# Mutating a minibinder against a DUF302 protein

The target is a DUF302 domain-containing protein from Mycobacteriaceae.

Target sequence: MMLAIRRVTVTSDHSFDGVVAAVYAGLGRISNFGAALADWLSAADRESFDAAVRPLTGPSGLIEFLSLDHGAAVTVRYPDRGYRLLRIIAGNPVTMSKMTVTTPDAGSYAPVTILVAERPHGVTLSYDRVASAIAPYGSAEASAVAETLDDAVLTLLHDAAG

Starting binder: SVVKKASLTLDELKALMRSWGVDPDAGDLEDLDDSNPWVIDFFVVLFEHEGKAYRLTIAKKGDKYAILLVNLN

Predicted starting complex, target first:
Amino acid sequence: MMLAIRRVTVTSDHSFDGVVAAVYAGLGRISNFGAALADWLSAADRESFDAAVRPLTGPSGLIEFLSLDHGAAVTVRYPDRGYRLLRIIAGNPVTMSKMTVTTPDAGSYAPVTILVAERPHGVTLSYDRVASAIAPYGSAEASAVAETLDDAVLTLLHDAAG
Amino acid sequence: SVVKKASLTLDELKALMRSWGVDPDAGDLEDLDDSNPWVIDFFVVLFEHEGKAYRLTIAKKGDKYAILLVNLN
């Protein structure tokens, strides 16, 4: 049994908080996810759907949906071994739908994960490419969308790393 | 535990992968990017060989590929 995932890890000499702030600066914000979801799901067509989503995106074209402070949990359970670790879950429902329309399993990889970690050698930002995850399903259309998504995420990571 | 750490040509890497029953053409090994020393672009491959589980990490460095093979048992 074989699974091949293409990961990128970018190292920054900037502070953890500075890197995280730079990632968030590239992402859109939703103050009320349920209200936003109801709004774009009520759209009459794709153009209206896209118009409802577009103002929510950040400079990357992506929206932050959830952030999980894994480092806080580790610090509580293991106070002597604590370190900063943040999982940012981000995406764009337009992009997701362009993949899932032909490839339902792409839904497991959108929204994407950006992992920011404090390490002895600097702060790292890690990302598993959606294109590598969905390649086995054989949709050229979904793969092309995934590559565009991956490029947007990688640009965000490079910019945030400084 | 670390089983192997090596720097291989593409042909050596493909031959080694095939010897483990791992398809070297399932990923685009030549597309790995090594242009930025602050960035590590790499494949992680999980496979079984002779009843043991392994993790193979592959990064490109110039004309060679740096690999790390770890036994997970």

Every structure and binding outcome here is a computed prediction; nothing has been measured.

## 1. A26V, L32D and V45F

In the binder, loop residues Ala26 and Leu32 respectively graze target Met2 and lie against target Arg6, while Val45, on strand 2, contacts target Met2 and Ala4. For this variant, the predicted strength of binding shrinks. No reliable pose emerges, and the mutations cannot be judged separately. The starting design remains the parent.

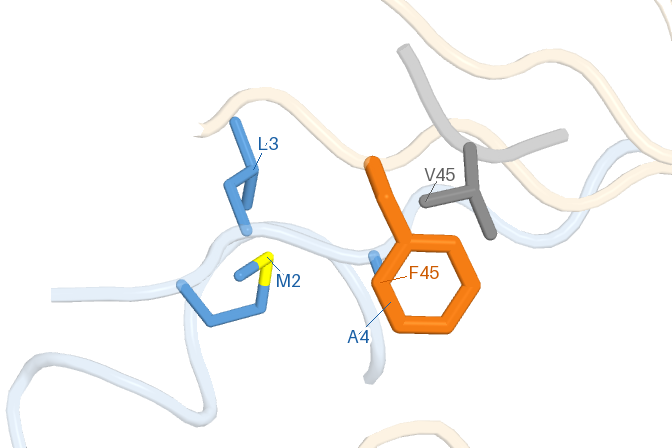
V45F near target Met2, Leu3 and Ala4, with the old side chain gray, the new one orange and target residues blue. These views use one predicted model apiece and draw its polar contacts as dashes; only those that persist from model to model count as bonds in the text.

## 2. W38N

The binder's Trp38, in the loop before strand 2, rests on target Thr11 and shares a backbone hydrogen bond with it. If you make W38N, predicted binding goes up. Asn38 keeps the bond without the packing, suggesting that the indole is dispensable, and binder Ala26 settles against target Met2. This variant becomes the parent.

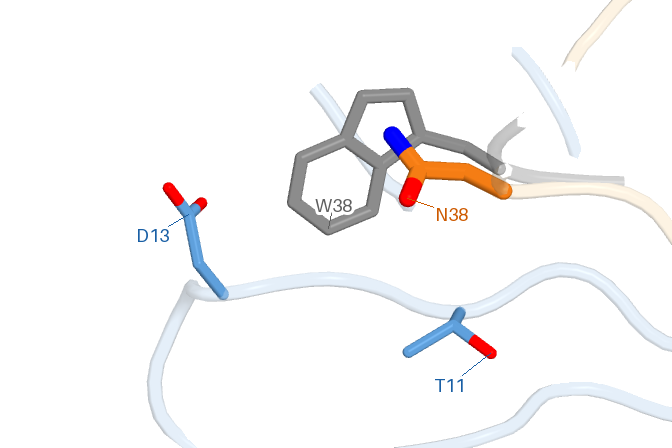
W38N beside target Thr11 and Asp13.

## 3. L46Q

On binder strand 2, Leu46 pairs its backbone with target Leu3. Modelled engagement of the target by the L46Q variant wanes sharply, leaving no dependable pose. Glutamine could make the same backbone bond, so the side chain probably matters too, perhaps by supporting the strand. Leu46 stays.

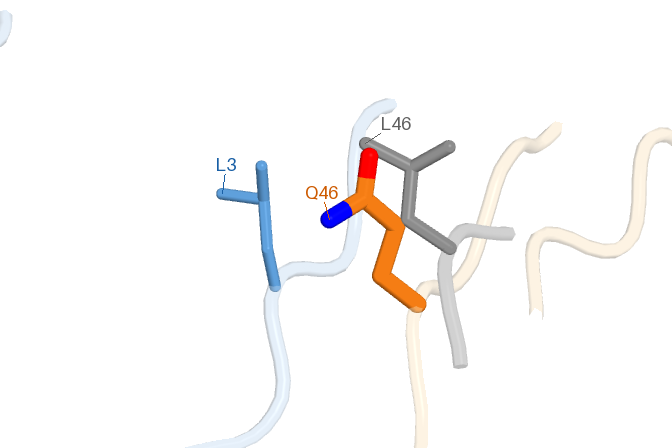
L46Q beside target Leu3.

## 4. V39N

The binder's Val39 begins strand 2, nestled against target Val10 and the helical His158. For the V39N variant, the computed strength of binding drops steeply. The binder cannot be placed with confidence, plausibly because a polar amide is a poor substitute for valine's compact, nonpolar surface. The parent is kept.

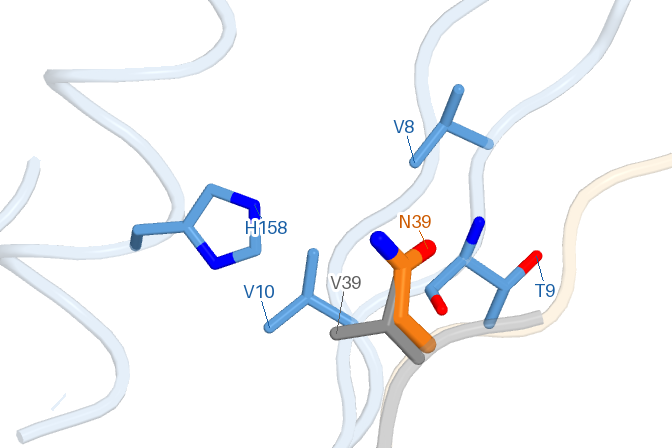
V39N among target Val8, Thr9, Val10 and His158.

## 5. L32W, N38S and V39N

In the parent, Leu32 leans on target Arg6, Asn38 bonds to the backbone of target Thr11, and Val39 meets target Val10 and His158. If you make all three mutations, predicted binding goes far down. No convincing complex forms; V39N could suffice to explain this, leaving the other effects unknown. None is retained.

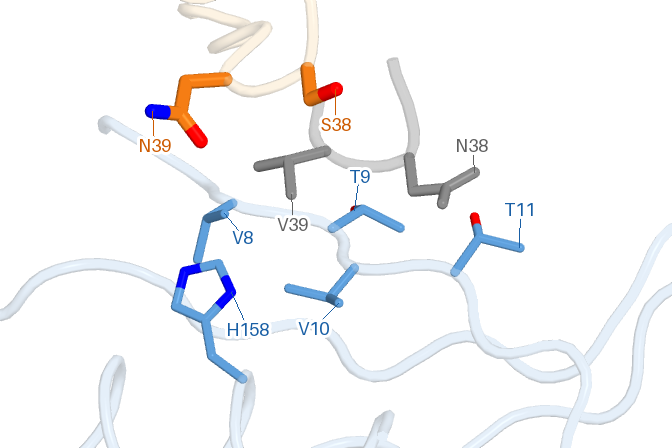
V39N and N38S, laid onto the parent's pose, near target Val10, Thr11 and His158.

## 6. D31Y

The binder's loop residue Asp31 hydrogen-bonds through its backbone to target Arg6. Predicted engagement by the D31Y variant falls away markedly, and its placement becomes uncertain. Losing a negative charge near the arginine may contribute, as may a change in loop shape. Asp31 stays.

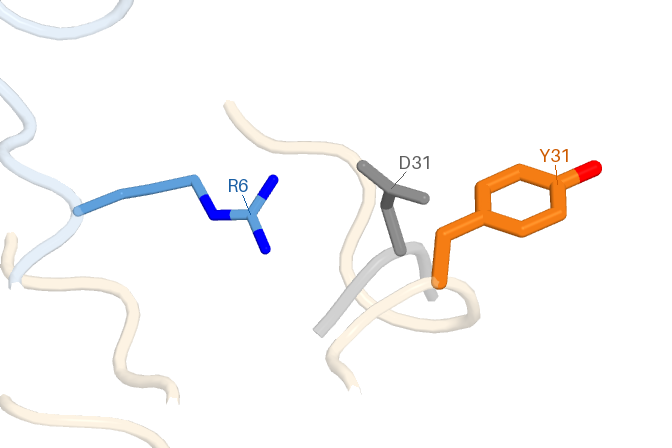
D31Y beside target Arg6.

## 7. N38H and L46V

Binder residues Asn38 and Leu46 hold opposite ends of the backbone pairing, at target Thr11 and Leu3. For this variant, the expected strength of binding shrinks. His38 keeps its bond, but Val46 loses its own and only brushes target Met2, which also loses its packing with binder Ala26. That points toward position 46 without isolating it. The parent stands.

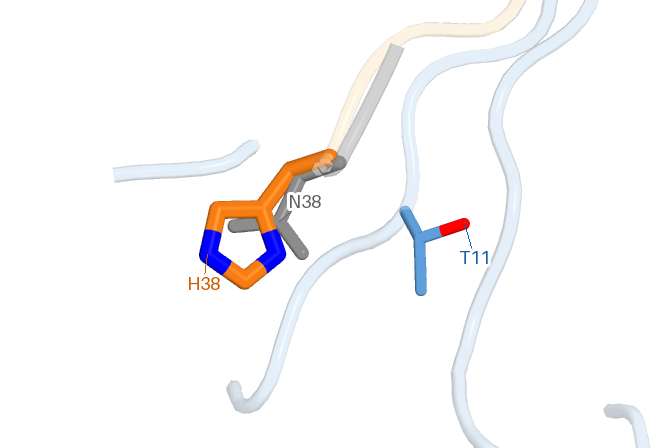
N38H beside target Thr11.

## 8. D31Y and V39T

The parent's Asp31 bonds to target Arg6, and its Val39 touches target Val10 and His158. If you make D31Y and V39T, modelled binding goes down, so neither is kept. Tyr31 retains the backbone bond and binder Asn38 gains a bond to the backbone of target Thr11, but Thr39 holds only His158, suggesting poorer nonpolar packing. The contacts do not explain why this pair loses less than D31Y alone.

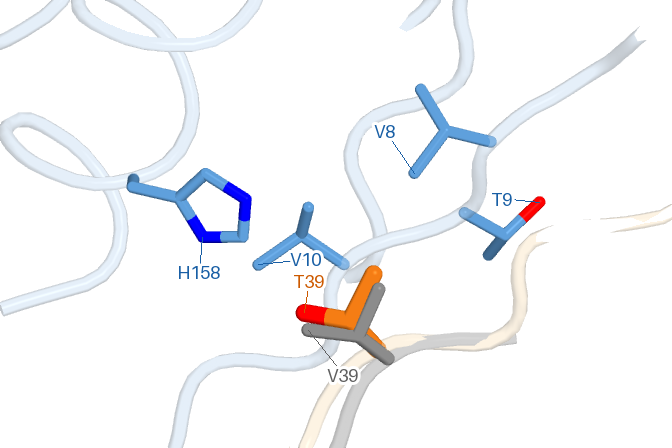
V39T among target Val8, Thr9, Val10 and His158.

## 9. D31Y, N38H and L46Y

The binder's Asp31, Asn38 and Leu46 make backbone hydrogen bonds to target Arg6, Thr11 and Leu3, respectively. Computed engagement by this variant wanes severely. There is no trustworthy pose to inspect, though the earlier single mutations make positions 31 and 46 the likelier causes. The parent is unchanged.

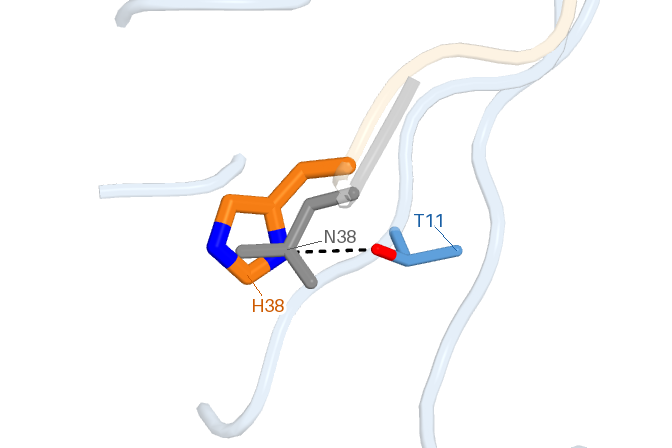
N38H next to target Thr11.

## 10. F43W and V44I

Midway along binder strand 2, Phe43 lies against target Arg6 and Val44 pairs with the backbone of target Ile5. For this variant, the predicted strength of binding grows. Trp43 spreads across target Ala4, Ile5, Arg6 and Ser132, while Ile44 keeps the pairing and reaches target Arg7. Binder Leu46 gains packing with target Leu3, though binder Ala26 loses it with target Met2. The larger side chains probably bury more surface, but their contributions cannot be separated. Both enter the parent.

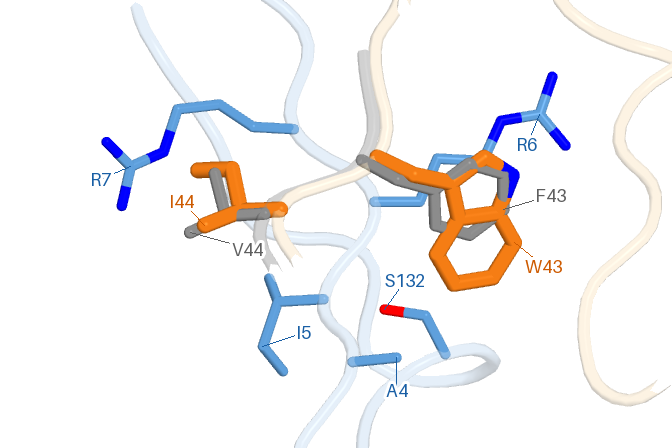
F43W and V44I with target Ala4, Ile5, Arg6, Arg7 and Ser132.

## 11. I40W, D41W and L46M

On binder strand 2, Ile40 pairs with target Thr9, and Leu46 pairs with and rests on target Leu3. Binder Asp41 forms salt bridges with target Arg6 and Arg129 and touches target Val8. If you make these mutations, expected binding plunges, with no credible pose. Lost charge pairing and added bulk are both plausible causes. All three are dropped.

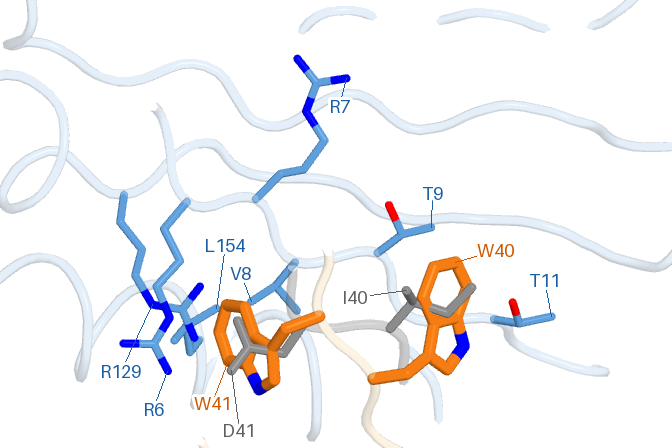
D41W and I40W, laid onto the parent's pose, near target Arg6, Val8, Thr9 and Arg129.

## 12. F42Q

The binder's Phe42, on strand 2, pairs with the backbone of target Arg7 and lies against that residue. Predicted engagement by the F42Q variant intensifies. Gln42 keeps only the backbone bond, and binder Asp41 loses its bridge to target Arg129, so the contacts do not explain the gain. A neutral polar side chain may simply suit this spot. F42Q is carried forward.

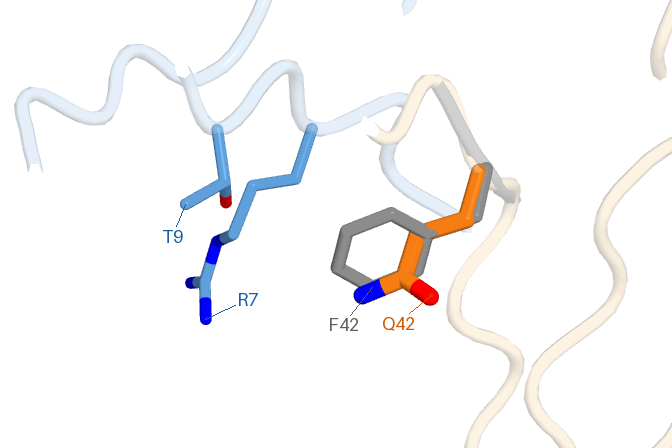
F42Q beside target Arg7 and Thr9.

## 13. L32R, Q42R and F47V

In the parent, Leu32 contacts target Arg6, Gln42 pairs with target Arg7, and Phe47, late in strand 2, skims target Met1 and Met2. For this variant, the modelled strength of binding shrinks greatly. No pose is well defined. The new arginines may be repelled by the target's own, although F47V could also contribute. The parent is retained.

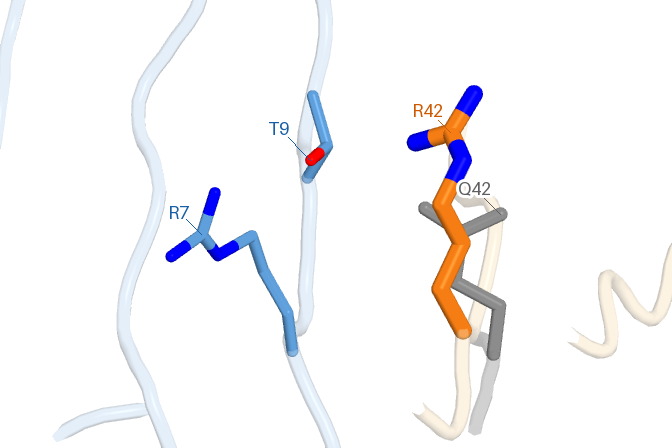
Q42R beside target Arg7 and Thr9.

## 14. I40N and D41F

Binder Ile40 pairs with target Thr9, while binder Asp41 bridges to target Arg6 and touches target Val8. If you make I40N and D41F, predicted binding goes down steeply. The binder finds no reliable placement, and removal of the carboxylate is again a suspect. Neither mutation is kept.

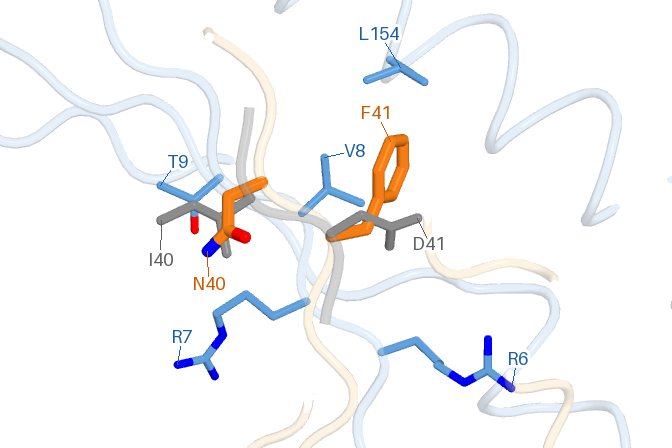
D41F and I40N near target Arg6, Arg7, Val8 and Thr9.

## 15. V39Y

The binder's Val39 still sits against target Val10 and His158. Computed engagement by the V39Y variant wanes. Tyr39 keeps Val10 but trades His158 for target Val8. Binder Asp41 regains its bridge to target Arg129, while binder Leu32 comes off target Arg6. The ring seems to fit less well than compact valine, which stays.

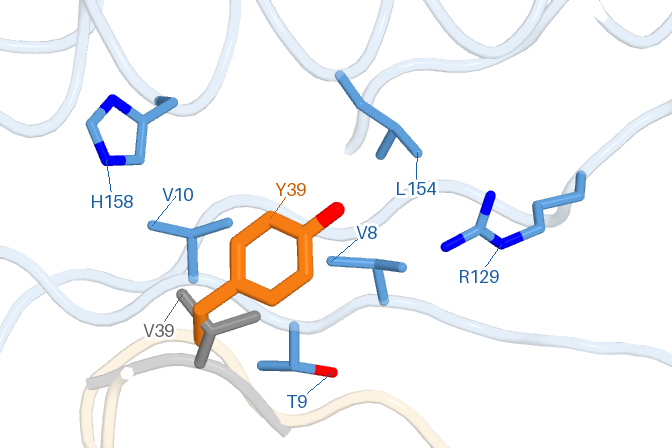
V39Y among target Val8, Val10, Arg129 and His158.

## 16. D41Y

The parent's Asp41 combines a salt bridge to target Arg6 with packing against target Val8. For the D41Y variant, the predicted strength of binding falls sharply. Tyr41 keeps only the packing; binder Leu32 also loses target Arg6, and binder Trp43 loses target Ile5 and Ser132. The charge pair apparently helps seat its neighbours, consistent with both earlier aromatic replacements here. Asp41 stays.

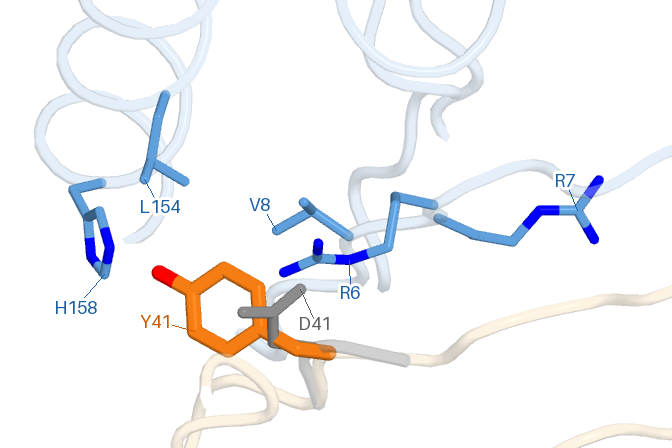
D41Y near target Arg6, Arg7 and Val8.

## 17. I40Q

The binder's Ile40 meets target Thr9 backbone to backbone. If you make I40Q, modelled binding stays about the same. Gln40 makes the same bond, suggesting that this side chain matters little. The parent keeps Ile40.

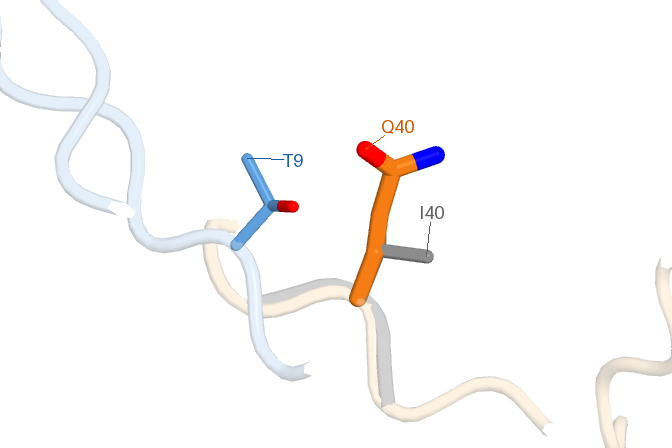
I40Q beside target Thr9.

## 18. L16F, G27V and L68E

The binder's Leu16 in helix 1, Gly27 in a loop and Leu68 on strand 4 have no persistent target contact. Predicted engagement by this variant intensifies. Val27 just grazes target Ala4, while Phe16 and Glu68 make no lasting contact. Target Met2 now rests against binder Ala26 and Phe47 instead of Val22. That repacking may help, but no single mutation can be credited. All three join the parent.

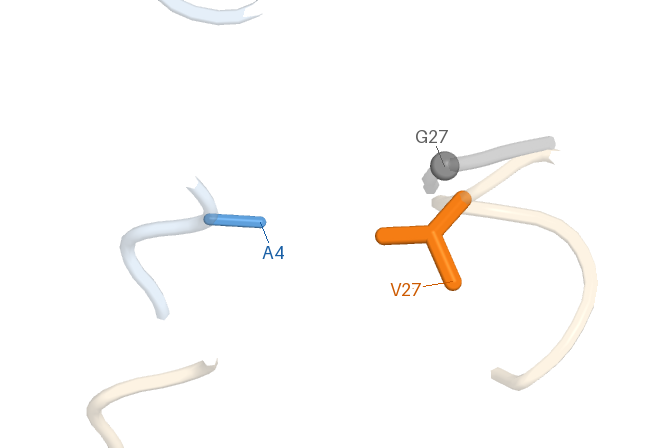
G27V beside target Ala4.

## 19. K4A and K52R

Lys4 and Lys52, on binder strands 1 and 3, do not consistently touch the target. For this variant, the expected strength of binding persists essentially unchanged. Neither replacement makes a steady contact, which probably explains the indifference. Both lysines stay.

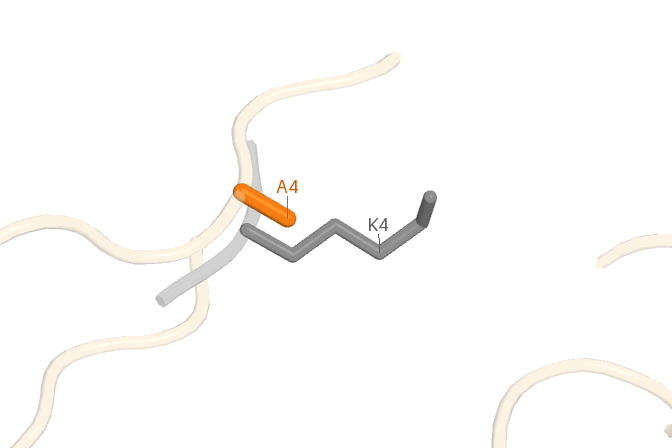
K4A, with no target residue close enough to draw.

## The final design and what the target wants

Variant 18 is the best overall and is predicted to bind far better than the start. It carries L16F, G27V, W38N, F42Q, F43W, V44I and L68E.

Final binder: SVVKKASLTLDELKAFMRSWGVDPDAVDLEDLDDSNPNVIDQWIVLFEHEGKAYRLTIAKKGDKYAIELVNLN

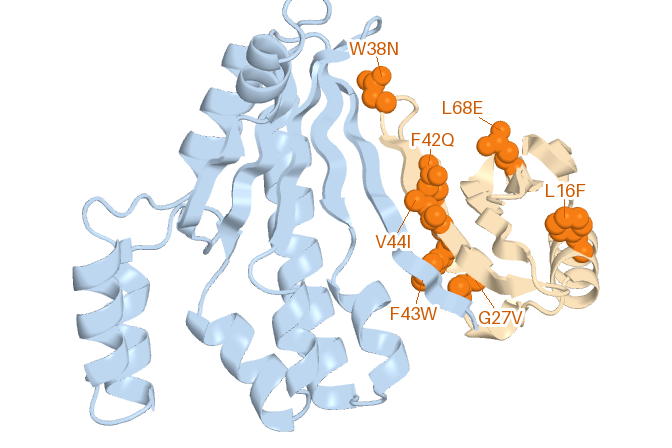
The final complex, with the target pale blue, the binder pale orange and side chains that differ from the start as orange spheres.

The predictions favor a binder that lays a strand alongside the target's N-terminal strand. In the confidently modelled final interface, binder Asn38, Ile40, Gln42, Ile44, Leu46 and Glu48 pair through their backbones with target Thr11, Thr9, Arg7, Ile5, Leu3 and Met1, respectively. Neutral amides are preferred to the original aromatics at binder positions 38 and 42, glutamine is tolerated at 40, and leucine is best retained at 46.

Between these, the favored binder side chains are a compact valine at 39 against target Val10 and His158, and an aspartate at 41 for target Arg6. Binder Asp31 adds another salt bridge to that arginine, and Leu32 shelters it. Tryptophan at 43 and isoleucine at 44, favored as a pair, cover the middle of the site, while binder Ala26, Val45 and Phe47 give target Met2 nonpolar surroundings.

The predictions argue against aromatics at binder positions 31 and 41, polar or bulky residues at 39, glutamine at 46 and, less certainly, positive charges near target Arg6 and Arg7.